The target was a DUF4911 domain-containing protein from Veillonellaceae.

Target sequence (residues cited without a prefix): MTEDTRVYIEIPPEEVNYINRIIEGYEYLGVLTTLNAKRATCQINSTRDTRDTVIDVLTHLPDVKVKILSSREEALKD

Starting antibody Fv (heavy chain H:, light chain L:, each numbered sequentially): VH: QVQLQQSGSEMARPGASVKLPCKASGDTFNNYVMHWVKQRHGHGPEWIGNIMVGFGIKNYAEKFKNKVTLTVDRSSRTVYMHLSRLTSEDSAVYYCTRSKPLGPLDYWGQGTSLTVSS VL: DILMTQTPLSLPVSLGDQASISCRSSQNITYNVYRNGLEWYLQRPGQSPKLLIYKISNRASGVPDRFSGSGSGTDFTLKISRVEAEDLGIYYCFQNAQLPYTFGGGTKLEIK

The two are predicted to dock like this:
């Protein structure tokens, strides 16, 4: 398989639906899956062609604090 | 090939507003992040802000937040920088420059020289 | 805002000399593995800036291998192994690790 293009994030729980609409709506950047519902950590399955766009969009949203996580293990922790 | 076309010079009076175009040519305009940079004569450049063309997401340096508005016209492949309430401190060369998402400023316009005087 | 400090302000050289330009950031800018953190630009007289180096050490397309970038954390260096006339101008470092993005004040590479 190709390089790992998964992106792991932590967001405010109330923003999950909004983030999902961005990721799966416009030009279908990827698929969002919740990993830890309490923390609202998520995995985004992107592609080689969309990963950089996903990261750039999520880190430039003016009203939402999105933290990019280093690994799946970090996202799964309590 | 990516090219960014800017106007050569603009004149304005204090208190007025001006709208500086940056027209892009090449494929994939929706994938551009268009940045603007101010450079006063004899000074280093200052990053003003950017617009993610495909999403309309905008970011501004705080210093420019109440001075500058970025807009895009996708049909003409043009990003505009609107400058308001002009003063002599706004006299400078203004560059538009492009990056890909997370990428460097790899293509630059020639710059627009703005002169604000009575 | 992250302050980028360049030294020296002016670097007089003879053609063929090695040149070294320093850039120091007020905060660590290499913490974000996804952002293209530290870049170098050359602005020749009367021209727009031109990308030389991105992500600290990667040469942009068409940039000769006499240019090299290095560094981490807060300290970064651009080296030119043998200065040529086309290398003269003002060099700027630039960080895109954290908004707002910021340039250094510049280093003028000029003939003695």
């Amino acid at each position: 398989m190709t390089e790992d293009t998964r992106v792991y994030i932590e967001i405010p729980p109330e923003e999950v639906n909004y983030i999902n609409r961005i990721i799966e709506g416009y030009e279908y950047l990827g698929v969002l899956t919740t990993l830890n519902a309490k923390r609202a950590t998520c995995q985004i399955n992107s592609t080689r062609d969309t990963r950089d766009t996903v990261i750039d969009v999520l880190t430039h949203l003016p009203d939402v604090k999105v933290k990019i996580l280093s690994s799946r293990e970090e996202a799964l922790k309590d | 090939q990516v090219q960014l076309q800017q106007s050569g010079s603009e004149m304005a009076r204090p208190g007025a507003s001006v709208k500086l175009p940056c027209k892009a040519s090449g494929d994939t305009f929706n994938n551009y992040v268009m940045h603007w940079v101010k450079q006063r004569h004899g000074h280093g450049p200052e990053w003003i802000g950017n617009i993610m063309v495909g999403f309309g997401i905008k970011n501004y340096a705080e210093k420019f937040k109440n001075k500058v508005t970025l807009t895009v016209d996708r049909s003409s492949r043009t990003v505009y920088m609107h400058l308001s309430r002009l003063t002599s401190e706004d006299s400078a060369v203004y560059y538009c420059t492009r990056s890909k998402p997370l990428g460097p400023l790899d293509y630059w316009g020639q710059g627009t020289s703005l002169t604000v005087s009575s | 805002d992250i302050l980028m400090t360049q030294t020296p302000l002016s670097l007089p050289v003879s053609l063929g000399d090695q040149a070294s330009i320093s850039c120091r950031s007020s905060q660590n800018i290499t913490y974000n593995v996804y952002r293209n953190g530290l870049e170098w630009y050359l602005q020749r007289p009367g021209q727009s800036p031109k990308l030389l180096i991105y992500k600290i050490s990667n040469r942009a397309s068409g940039v000769p291998d006499r240019f090299s970038g290095s560094g981490s954390g807060t300290d970064f260096t651009l080296k030119i192994s043998r200065v040529e006339a086309e290398d003269l101008g003002i060099y700027y470092c630039f960080q895109n690790a954290q908004l707002p993005y910021t340039f250094g004040g510049g280093t003028k590479l000029e003939i003695k």

All structures and effects on binding described here were computed, and none was measured in a laboratory.

Trial 1 made the edit H:L102K in CDR-H3, where the leucine lay against the target's D52, I55 and D56. Computed binding went down relative to the parent, the best design so far. The variant could not be placed reliably. Despite the nearby aspartates, a charge was probably a poor exchange for nonpolar contact with I55.

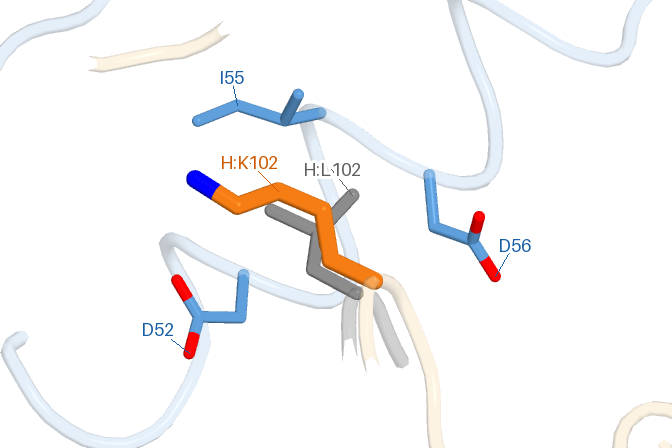
H:L102K beside D52, I55 and D56, with the old side chain gray, the new one orange and target residues blue. Throughout, dashed lines are the polar contacts of just the one model drawn; only those that persist from model to model count as bonds in the text.

Trial 2 combined H:L102Y with H:F55Y in CDR-H2, where the phenylalanine touched Y26, L29, T53 and V57. The pair scored below the parent and gave no dependable pose. Either a buried hydroxyl at H:55 or a bulky ring at H:102 could have been responsible.

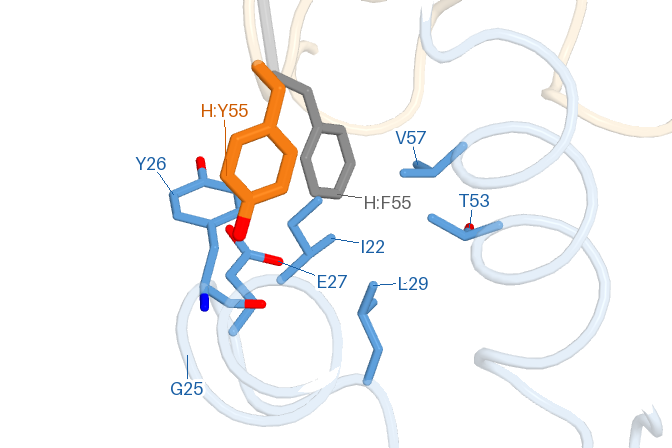
H:F55Y overlaid on the parent's pose, near Y26, L29, T53 and V57.

Trial 3 introduced L:Y34W in CDR-L1, replacing a tyrosine that rested on R51, I55 and I68. Predicted binding stayed about level, and the parent was retained. Tryptophan kept I55 and I68 but lost R51, suggesting that the isoleucines mattered more.

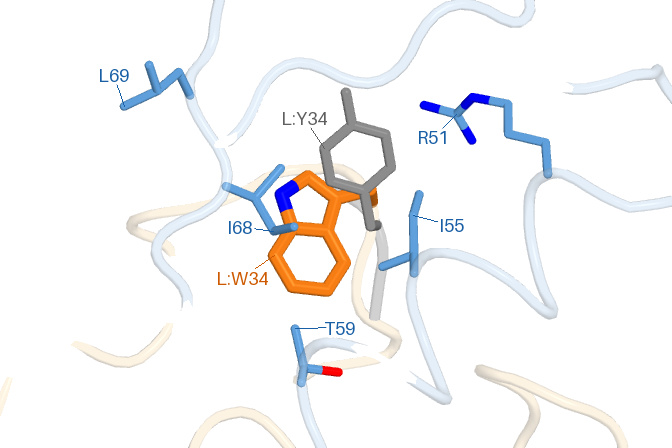
L:Y34W with R51, I55 and I68.

In trial 4, H:G54W replaced a CDR-H2 glycine whose backbone hydrogen-bonded to Y26. The variant was predicted to bind more weakly. Its placement was uncertain, but a large, rigid ring may have been hard to fit at this point in the loop.

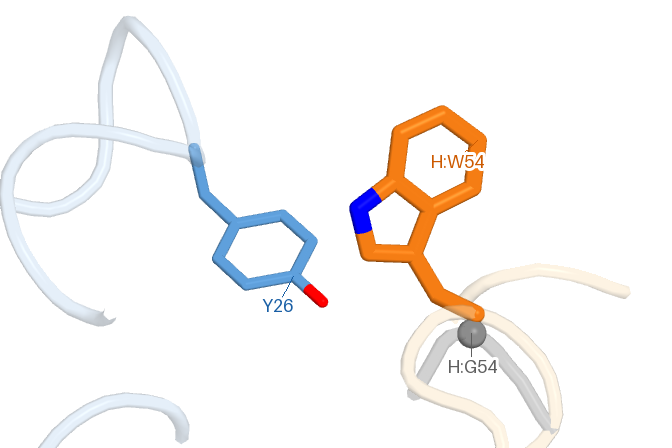
H:G54W next to Y26.

Trial 5, L:Y34F, removed the hydroxyl from the ring lying on R51, I55 and I68. It scored about the same as the parent and was not adopted. Phenylalanine touched the same residues, so the hydroxyl appeared dispensable.

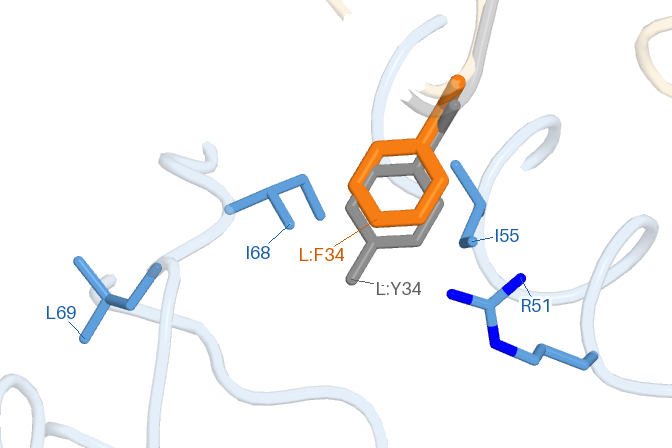
L:Y34F beside R51, I55 and I68.

Trial 6 tested H:P101L in CDR-H3, where proline sat against D52, T53 and D56. Computed binding fell, and no trustworthy pose emerged. Proline restricts the backbone and may have held the loop in a shape suited to this target helix.

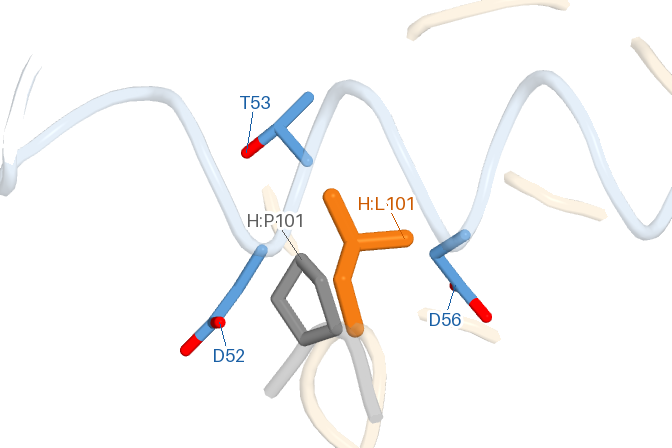
H:P101L with D52, T53 and D56.

Trial 7 made H:G54M at the glycine bonded to Y26. Predicted binding was essentially unchanged, so the parent stayed. Methionine touched E27 in place of the backbone bond to Y26. Its flexible chain perhaps found room that tryptophan could not.

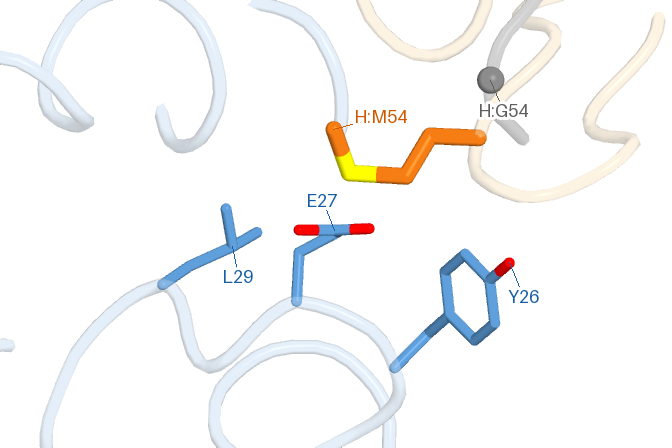
H:G54M near Y26, E27 and L29.

Trial 8 paired H:P101L, at the proline on D52, T53 and D56, with L:L99P, at a CDR-L3 leucine touching H60. The variant scored below the parent and had no clear binding position. Since H:P101L had been unfavorable alone, this said little about L:L99P.

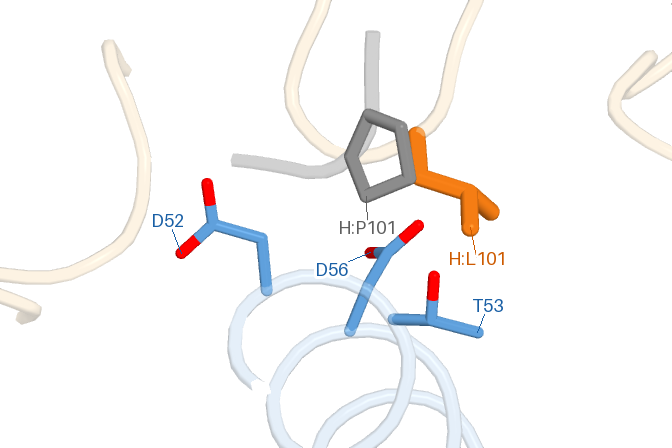
H:P101L alongside D52, T53 and D56.

Trial 9 joined H:V33I, at a CDR-H1 valine that only grazed D56, to H:G54V, at the glycine bonded to Y26. Weaker binding was predicted, with no pose firm enough to interpret. Branched valine may have strained the glycine's loop, or isoleucine may have crowded H:33.

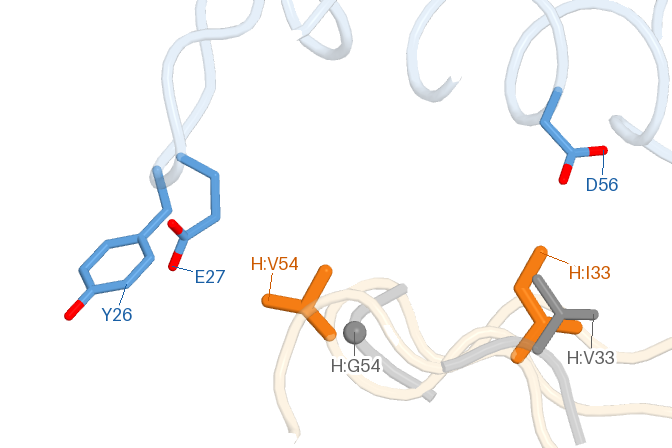
H:V33I and H:G54V with Y26, E27 and D56.

In trial 10, L:L99Y replaced the leucine against H60. The variant scored roughly level with the parent and was set aside. Tyrosine still touched H60, but the pose shifted. H:F55 lost Y26 and V57, H:I57 traded H60 for Y26, L:N32 reached T59, and the H:L102 backbone bonded to D56. These gains and losses seemed to cancel.

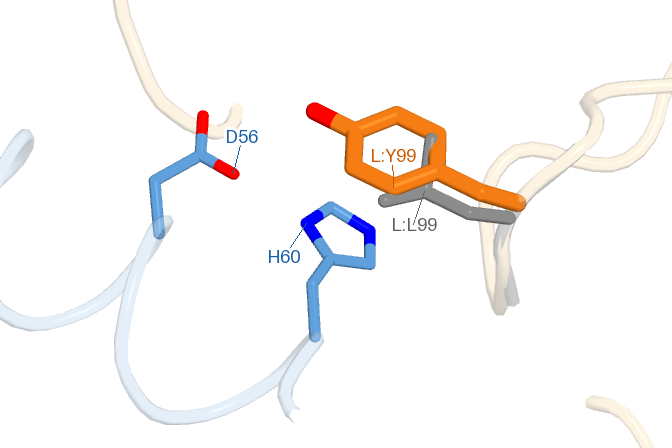
L:L99Y near D56 and H60, with the parent overlaid on the new pose.

Trial 11 made two CDR-H1 edits, H:N30R and H:V33A, at residues in marginal contact with E27 and D56, respectively. Computed binding went up, and both edits entered the parent. Arginine formed a salt bridge with E27, while alanine had no lasting target contact. H60 gained a hydrogen bond from H:N50 and lost one from L:R35. A long cationic side chain reaching the glutamate was a plausible cause, but neither edit was tested alone.

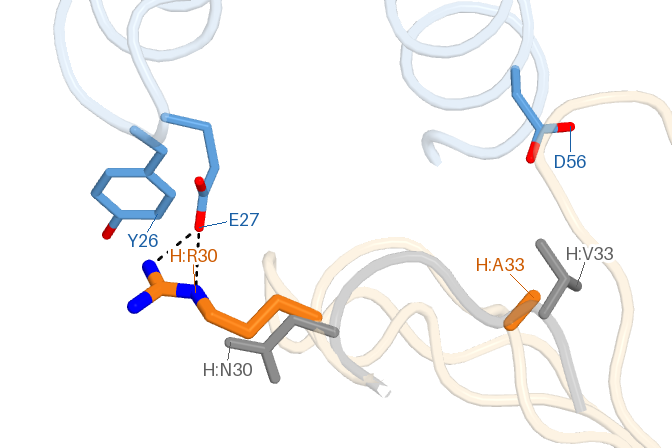
H:N30R and H:V33A with Y26, E27 and D56.

Trial 12 applied H:N50H to the CDR-H2 asparagine now hydrogen-bonded to H60. It scored above the parent and was carried forward. The histidine rested against H60, L:R35 recovered its bond to H60, and L:Y34 lost contact with R51. A ring at H:50 may have supported H60 while leaving it free to bond with the light chain.

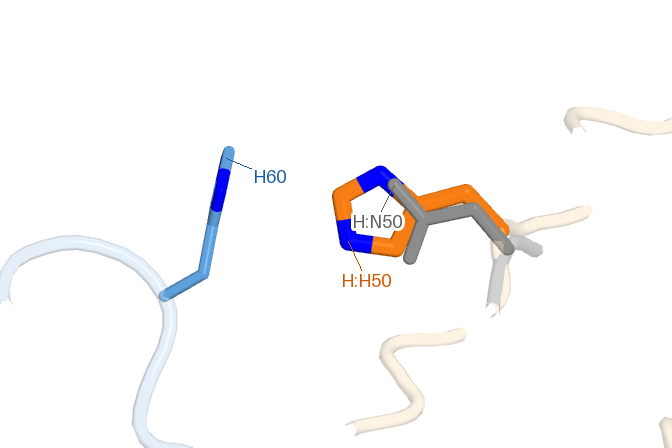
H:N50H next to H60.

Trial 13 made L:Y34R at the tyrosine covering I55 and I68. The variant was predicted to bind more weakly. Arginine kept I55, lost I68 and came close to R51, while L:R35 lost its hydrogen bonds to T59 and H60, merely touching T59 instead. Repulsion between like charges and poorer nonpolar cover probably both contributed.

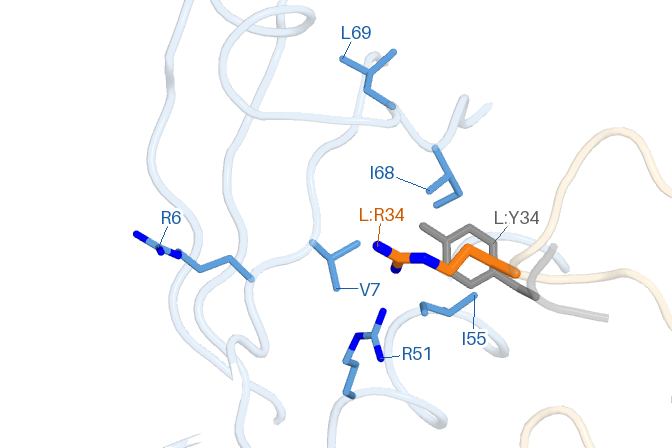
L:Y34R among R6, R51, I55 and I68.

Trial 14 combined H:N59S, at a CDR-H2 asparagine bonded to the H60 backbone, with L:Y34V, at the ring on I55 and I68. Computed binding dropped. Serine scarcely reached H60, whereas valine kept both isoleucines. H:H50 gained a bond to H60, but H:F55 lost E27 and H:I57 lost L61. The missing backbone bond was a possible cause, though the smaller side chain at L:34 could not be excluded.

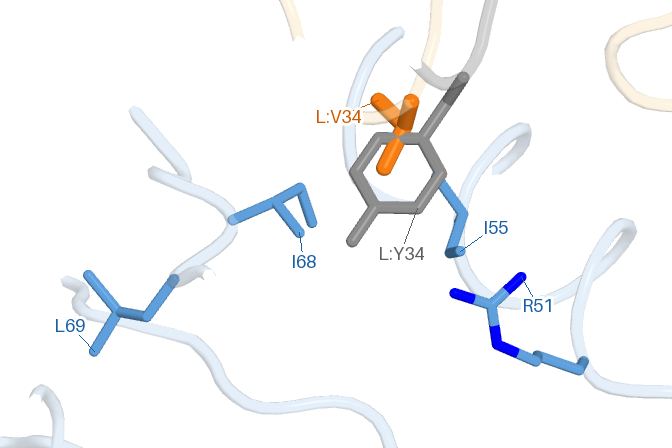
L:Y34V with R51, I55 and I68.

Trial 15 applied H:P101L to the updated parent, whose proline still met D52, T53 and D56. It scored far below the parent and could not be docked with confidence. The edits adopted elsewhere had apparently not eased the preference for proline.

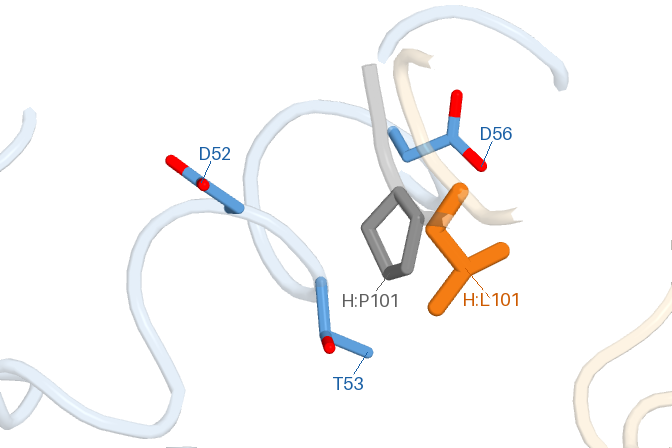
H:P101L near D52, T53 and D56.

Trial 16, H:P101S, put a small polar residue in place of the same proline. Predicted binding weakened. Serine touched D52 and hydrogen-bonded to T53 but lost D56, and H:F55 lost E27. With both a small and a larger replacement unfavorable, proline's ring seemed more important than size alone.

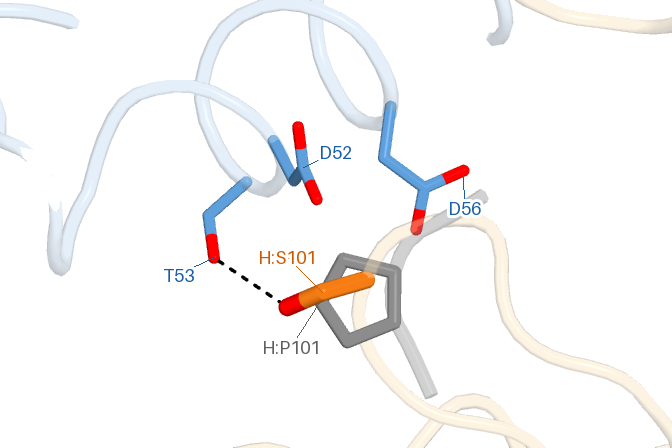
H:P101S beside D52, T53 and D56.

Trial 17 introduced H:M52Y in CDR-H2, where methionine lay across D56, V57 and H60. The variant was predicted to bind more tightly and became the parent. Tyrosine kept those contacts and added hydrogen bonds to D56 and H60, and the H:L102 backbone also bonded to D56. These gains apparently outweighed the loss of the L:Y101 bond to H60 and of contacts from H:F55 to E27 and H:P101 to D56. A ring with a hydroxyl likely suited this partly polar patch.

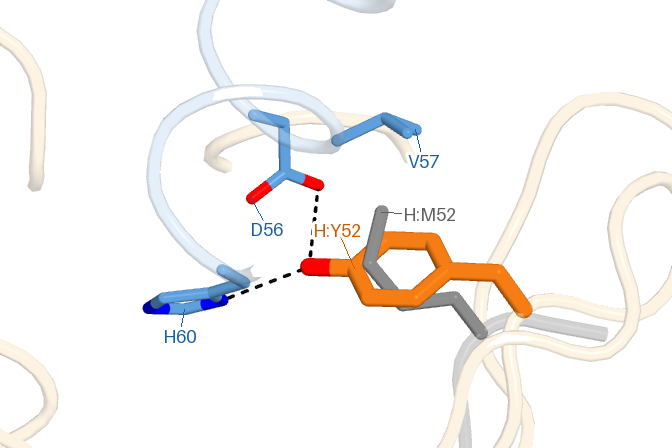
H:M52Y with D56, V57 and H60.

Trial 18 paired H:L102F with L:Y34S. The leucine touched D52, I55 and D56 and bonded to D56 through its backbone, while the tyrosine covered I55 and I68. Computed binding fell sharply, and no reliable pose was found. Crowding at H:102, lost nonpolar contact at L:34, or both could have disturbed the fit around I55.

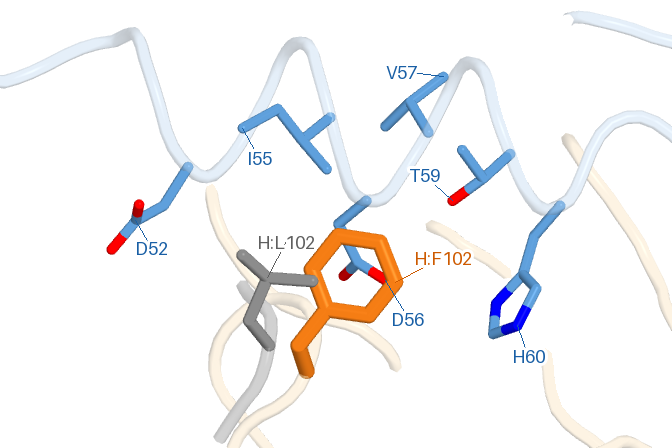
H:L102F overlaid on the parent's pose, near D52, I55 and D56.

The best design came from trial 17 and carried H:N30R, H:V33A, H:N50H and H:M52Y. It scored far above the starting design, and its interface was predicted with moderate confidence.

Final sequence: VH: QVQLQQSGSEMARPGASVKLPCKASGDTFRNYAMHWVKQRHGHGPEWIGHIYVGFGIKNYAEKFKNKVTLTVDRSSRTVYMHLSRLTSEDSAVYYCTRSKPLGPLDYWGQGTSLTVSS VL: DILMTQTPLSLPVSLGDQASISCRSSQNITYNVYRNGLEWYLQRPGQSPKLLIYKISNRASGVPDRFSGSGSGTDFTLKISRVEAEDLGIYYCFQNAQLPYTFGGGTKLEIK

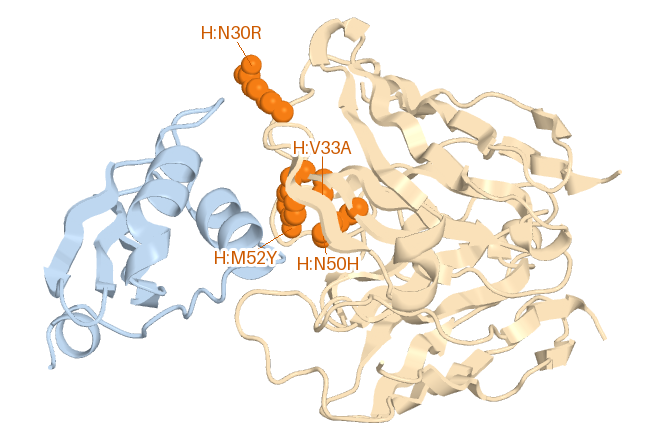
The final complex, with the target pale blue, the binder pale orange and side chains that differ from the start as orange spheres.

Overall, the predictions favored a binder centered on the target helix bearing D56 and H60. Tyrosine at H:52 hydrogen-bonded to both, and L:R35 formed a salt bridge with D56 while bonding to T59 and H60. Histidine at H:50, L:L99 and L:Y101 surrounded H60, and H:N59 held its backbone. Nonpolar contact came from H:F55 on I22, L29 and V57, H:I57 on L61, proline at H:101 on D52 and T53, and leucine at H:102 on I55. At L:34, tyrosine, phenylalanine and tryptophan served about equally over I55 and I68. On the neighboring target loop, framework H:R74 bonded to Y26, and arginine at H:30, favored together with alanine at H:33, paired with E27.

The predictions disfavored replacing H:P101 or H:L102, placing a positive charge at L:34 near R51, and putting tryptophan at H:54, where methionine was tolerated. Tyrosine at H:55, serine at H:59 and small residues at L:34 appeared only in unfavorable pairs, so the case against each was less certain.